The target is a glutaredoxin family protein from Anaerolineae, or possibly one domain of it: MTDSIILYASDYCSHSWAVKSFLAEYDVPVTIVNIDDDPQAREQLKAINRGYASVPTLVFPDGRQLTEPSIRQVRAELNLESPGLIDRALGFLGI

The starting design is a 64-residue minibinder: GYTIDVYYDPDSNRYYFTAYDDKGKPYNHMAERAEEPSDEEDEAEVRRLLREFRRFLRENFGLD

In silico complex, binder last:
Amino acid sequence: MTDSIILYASDYCSHSWAVKSFLAEYDVPVTIVNIDDDPQAREQLKAINRGYASVPTLVFPDGRQLTEPSIRQVRAELNLESPGLIDRALGFLGI
Amino acid sequence: GYTIDVYYDPDSNRYYFTAYDDKGKPYNHMAERAEEPSDEEDEAEVRRLLREFRRFLRENFGLD
């Protein structure tokens, strides 16, 4: 819990799902906090996010946060490889 | 009815769709944008992908 990235998300938000999918694709450990049915989680998010319950929001173990980040921002913050490199490697192996 | 929320990621060229109805049960779907889009506008491409997703929902989950 304390050593993982926290992702505040909603099941009714495609942007949340995009971030979840990206993290899963790269096997990034994450603790997902769904705010839909959890008033306490929603208030936690507001407290760290200047009163807004904006999703998705990523919180890193060192306390940094990204609110409604693009996938490019998430990739950069996590120092991950670009999609083109991965696609190229997979295509090579498929030969 | 149901609602479809859409997010586009230009980095991977993917559309992310989340469909949900009054009961709040969501269904997620991802579709890649055409590699070399025709002369069609972006709006037309999204409309085509939504039509495909609505067909998928109908065929697999009975949603209208």

The site centres on the target's loop at Y12 and C13 and the helix that follows, carrying S14, H15, W17 and A18, with I71, R72 and R75 on another helix. The binder covers it with a sheet. On the first strand, D5 and Y7 hydrogen-bond to the target's S14, while on the second, Y16, T18 and Y20 cover the target's surface from A18 to Y12. Every structure and binding outcome described here is a computational prediction rather than a measurement.

Each candidate is made from the incumbent, the best design so far, and compared with it. Substitutions are always in the binder and carry forward only when their candidate becomes the incumbent.

The first candidate, D9T with D11E and R14Q, ranks far worse. In the starting binder, D9 rests on the target's I71, D11 forms salt bridges with the target's R72 and R75, and R14 pairs with the target's E25. The candidate has no reliable placement, so we cannot tell whether the lost charges or the longer acid matter most.

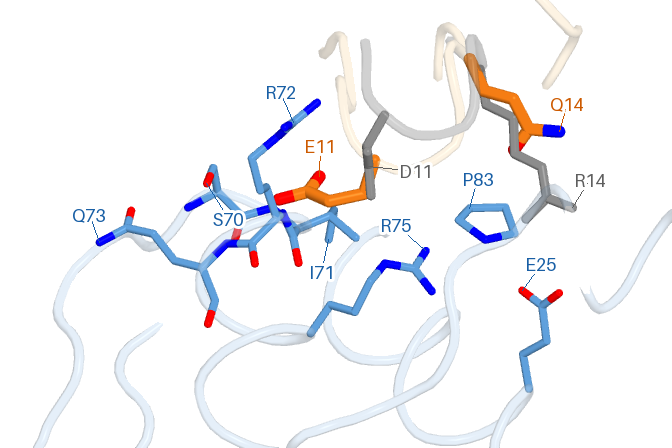
D11E and R14Q are overlaid on the incumbent's pose near target E25, R72 and R75, with old side chains gray, new ones orange and target residues blue. Throughout, dashed lines are the polar contacts of just the one model drawn; the text follows the consensus of the predictions, so the two can differ.

H29W, on the third strand, leaves the ranking about the same. Histidine only grazes the target's W17, and the larger indole does no more.

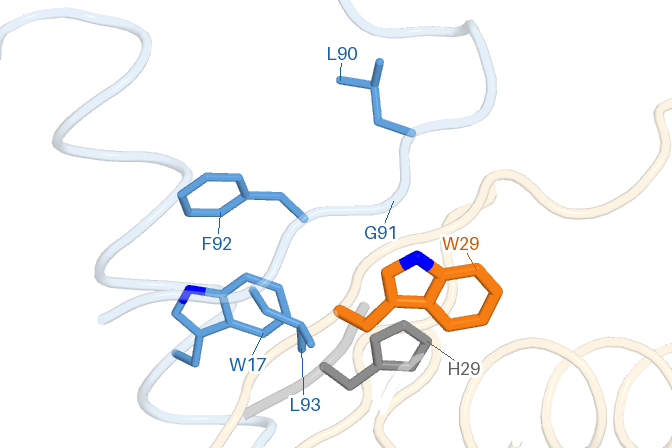
H29W is shown with target W17 and F92.

Together, D11Y, P37E and E41M make little difference to predicted binding. The tyrosine lies against the target's R72 and R75, trading salt bridges for packing. The other two positions, also in loops, have no lasting contact with the target before or after.

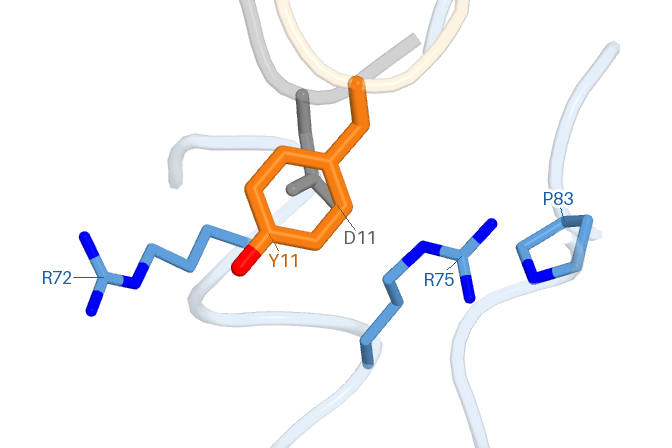
D11Y is shown with target R72, R75 and P83.

A candidate with D5F, Y16L and T18N is expected to be a much weaker binder. Phenylalanine cannot reproduce the side-chain hydrogen bonds of D5 to the target's S14. The other substitutions remove the ring covering the target's W17 and A18 and alter the packing on its Y12 and S14. Any of these could explain why no convincing complex emerges.

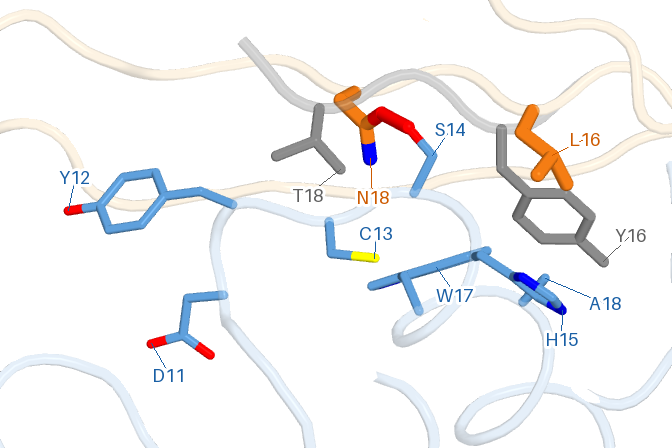
T18N and Y16L appear beside target Y12, S14, W17 and A18.

D5S with N28M also ranks far worse, and its position on the target is uncertain. Serine may be too short to hold the target's S14 as aspartate does, but the binder's N28, which lay against the target's W17, changes too.

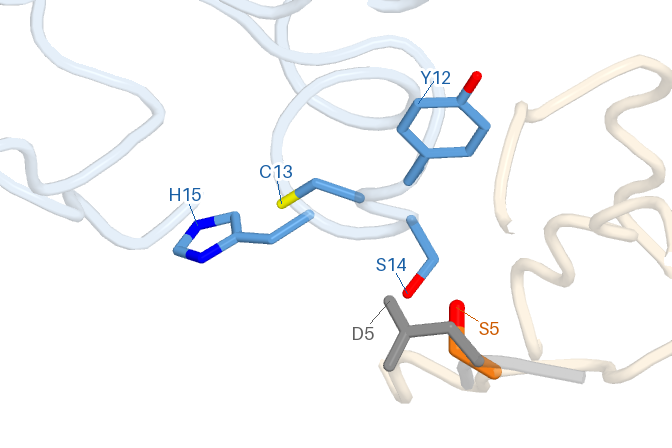
D5S is superimposed on the incumbent's pose near target S14 and H15.

Combining Y7F, R14E and Y20Q is predicted to weaken binding sharply. With no dependable pose, we can only reason from the old contacts. The binder loses a hydroxyl from the ring on the target's S14, H15 and A18, puts an acid where the target's E25 could repel it, and gives up an aromatic partner for the target's Y12.

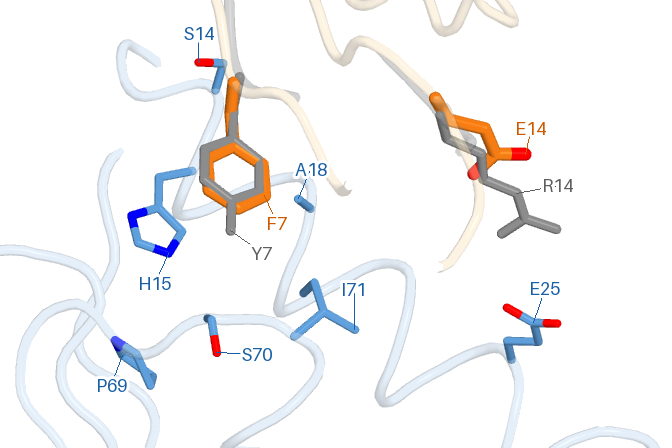
Y7F and R14E are drawn with target S14, H15, A18 and E25.

On its own, D11Y ranks worse. The tyrosine touches the target's R72, R75 and S82 and hydrogen-bonds to R75, but this apparently does not replace a negative charge beside arginines. P37E or E41M may therefore have offset the cost earlier.

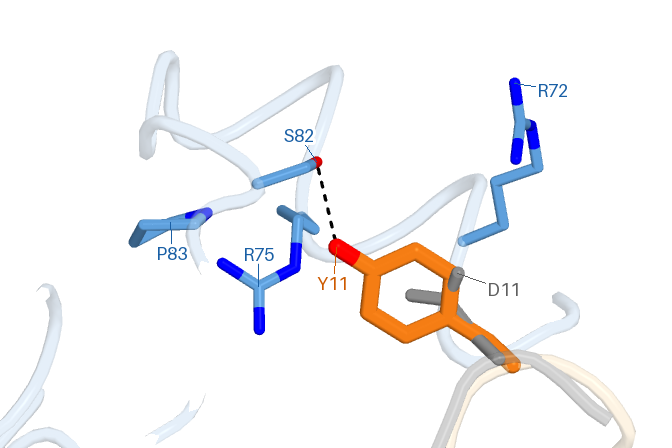
D11Y appears among target R72, R75, S82 and P83.

D22K ranks about level with the incumbent. Neither side chain at this loop position engages the target consistently, which probably explains why reversing the charge matters so little.

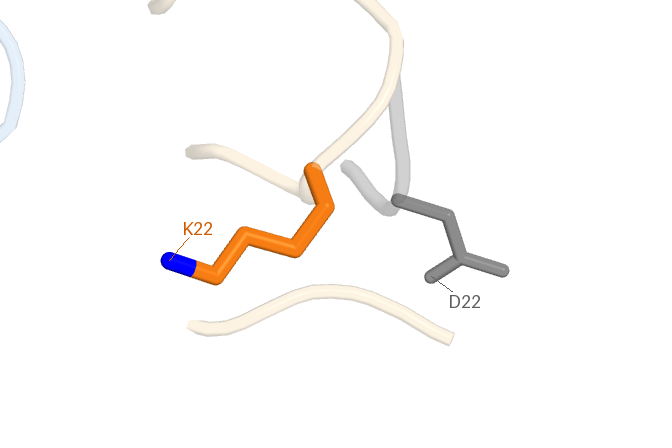
D22K is shown with no target residue close enough to draw.

P26V with H29Q is predicted to strengthen binding, and this candidate becomes the incumbent. Valine keeps proline's loop contacts with the target's D11 and Y12, while glutamine settles against the W17 that histidine only brushed. Backbone hydrogen bonding to the target's S14 moves from the binder's Y7 to its D5 and Y16. The binder's D11 also gains contact with the target's I71 and loses its bridge to R72. This suggests a small reseating of the sheet, which neither substitution can claim alone.

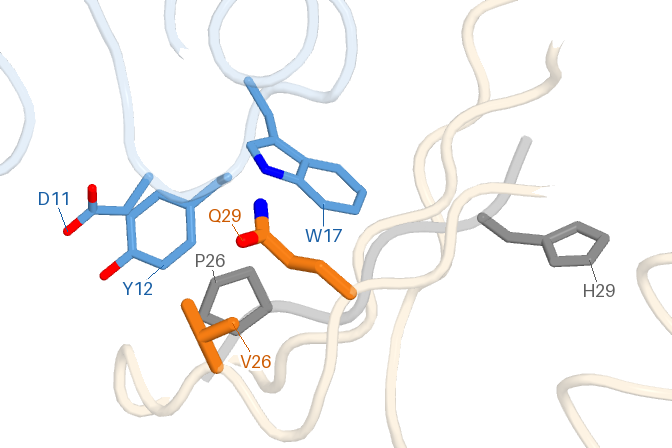
P26V and H29Q are shown with target D11, Y12 and W17.

With Y7I and A31K, the design ranks far worse and cannot be placed reliably. A branched isoleucine may fit poorly where tyrosine covered the target's S14, H15 and A18. Equally, lysine brings bulk and charge to where a small alanine met the target's W17.

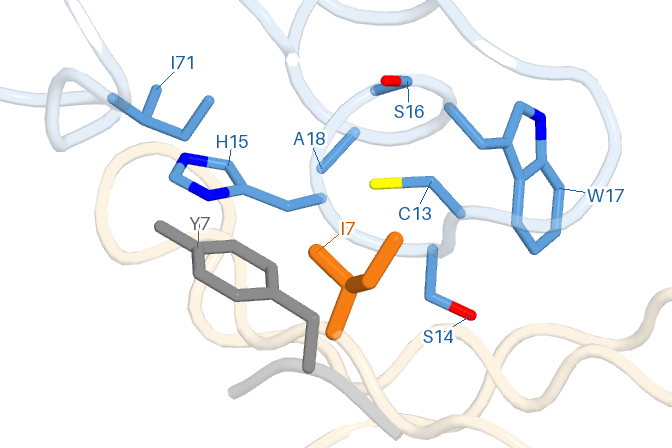
Y7I is overlaid on the incumbent's pose beside target S14, H15 and A18.

Y7R plus D11R gives what is expected to be a far weaker binder, with no trustworthy pose. The ring on the target's helix is gone, and the acid paired with the target's R75 becomes a positive charge that it would plausibly repel.

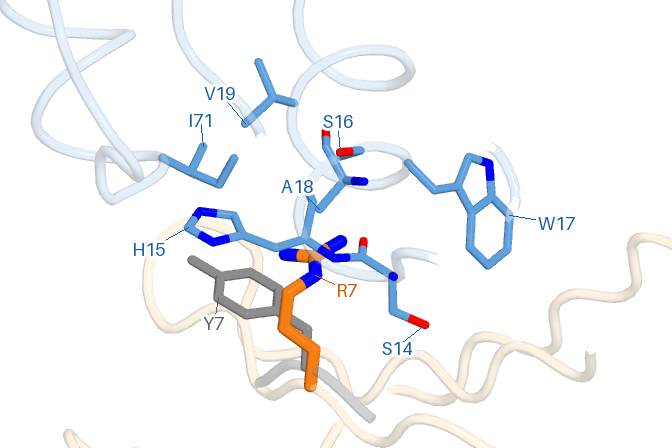
Y7R is set on the incumbent's pose near target H15, A18 and I71.

The combination of D5H, T18I and V26R ranks much worse. In the incumbent, the side chains of both D5 and T18 hydrogen-bond to the target's S14, and V26 lies on the target's D11 and Y12. All these contacts are at risk, and the new complex is too uncertain to single out a cause.

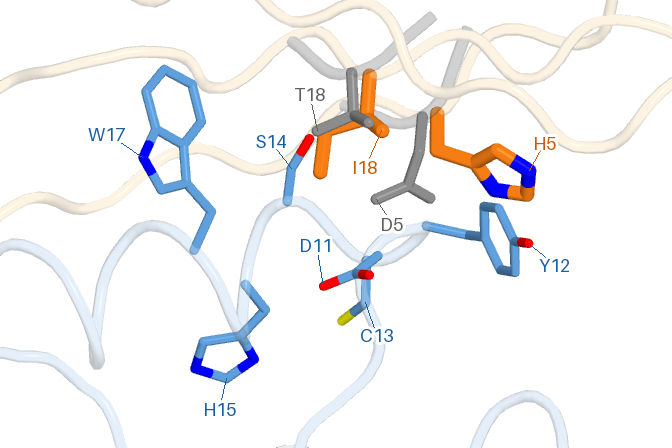
D5H and T18I are superimposed on the incumbent's pose near target Y12, S14 and W17.

V6T, Y7N and Y20L together are predicted to weaken binding greatly, again leaving the pose unresolved. The binder's V6 hardly reaches the target's S14, so the likelier cause is losing the rings that cover the target's helix and its Y12.

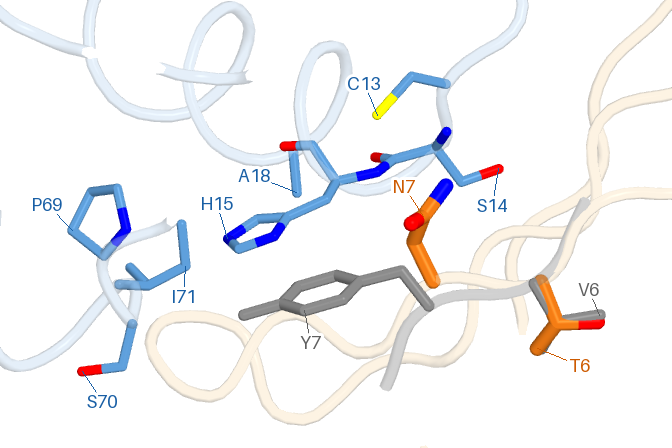
Y7N and V6T are overlaid on the incumbent's pose near target S14, H15 and A18.

E41M alone ranks better and is carried forward. Neither glutamate nor methionine in this loop makes a stable contact with the target. Elsewhere, the binder's N28 takes over from Q29 and A31 against the target's W17, but the contacts do not explain the gain. It does fit the idea that E41M compensated for D11Y earlier.

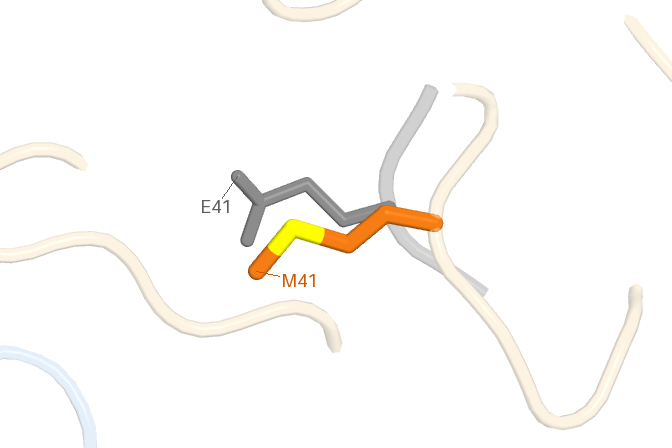
E41M is shown with no target residue within drawing range.

With T18I, N28W and E32Q, the design is expected to be a stronger binder and becomes the incumbent. Isoleucine gives up threonine's side-chain hydrogen bond to the target's S14, keeps the backbone one, and packs across Y12, C13, S14 and W17. On the third strand, tryptophan meets the target's G94, the binder's Q29 returns to W17, and position 32 loses contact with the target's F92. The binder's D11 also reaches the target's P83. Broader nonpolar packing may account for the gain, though no substitution is isolated. Since T18I is accommodated here, D5H or V26R is the likelier cause of that earlier setback.

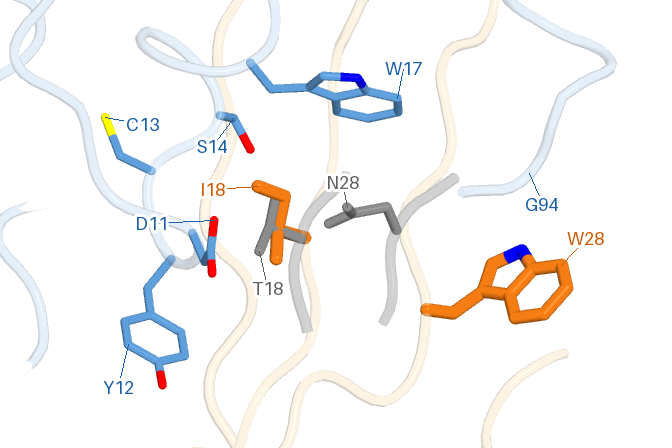
T18I and N28W are drawn with target Y12, C13, S14, W17 and G94.

D9R ranks far worse and leaves no credible pose. The aspartate sat against the target's I71, so a long, positive arginine may crowd that spot or be repelled by the target's neighbouring arginines.

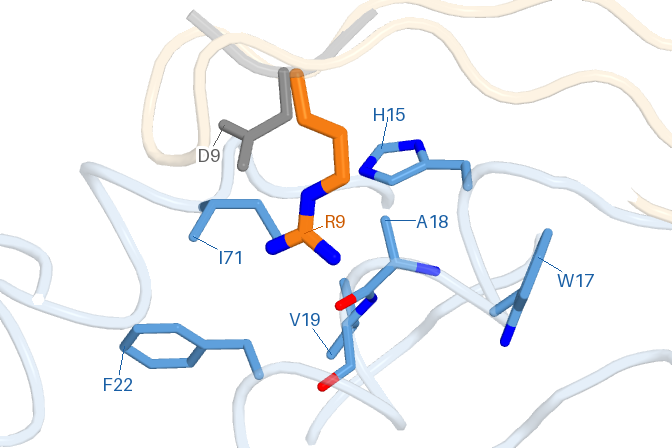
D9R is placed on the incumbent's pose near target A18, F22 and I71.

The best design overall carries T18I, P26V, N28W, H29Q, E32Q and E41M. It ranks far better than the start, and its interface is predicted with confidence.

Its sequence is: GYTIDVYYDPDSNRYYFIAYDDKGKVYWQMAQRAEEPSDEMDEAEVRRLLREFRRFLRENFGLD

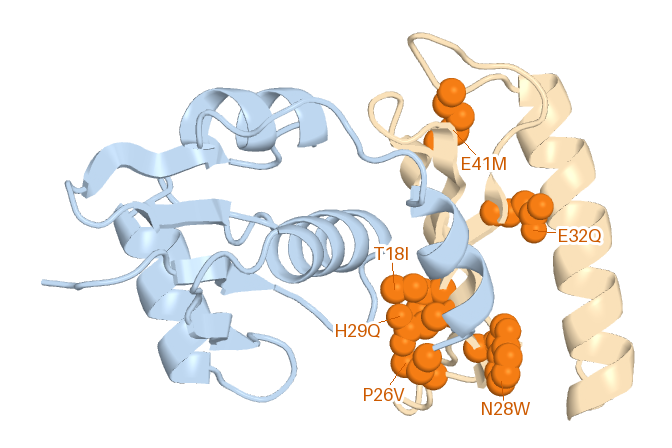
The whole final complex has the target in pale blue, the binder in pale orange and side chains that differ from the start as orange spheres.

The predictions favor a binder whose sheet hydrogen-bonds around the target's S14, through the aspartate side chain at position 5 and backbone bonds involving positions 5, 16 and 18. Around this polar centre they favor aromatic and nonpolar cover: the binder's Y7 and Y16 on the target's helix, Y20 and V26 on the target's Y12, and I18 spanning the target's Y12 to W17. At the edge, the binder's Q29 and W28 meet the target's W17 and G94, respectively. These preferences are inferred from contacts and grouped substitutions, so individual contributions remain uncertain.

Single substitutions give firmer guidance, favoring aspartate over arginine at binder position 9, aspartate over tyrosine at 11, and methionine over glutamate at 41, outside the interface. The changes to avoid, on these predictions, are positive charge facing the target's I71 to R75 stretch and replacement of the binder's D5 or Y7, since every candidate altering either residue ranks far worse.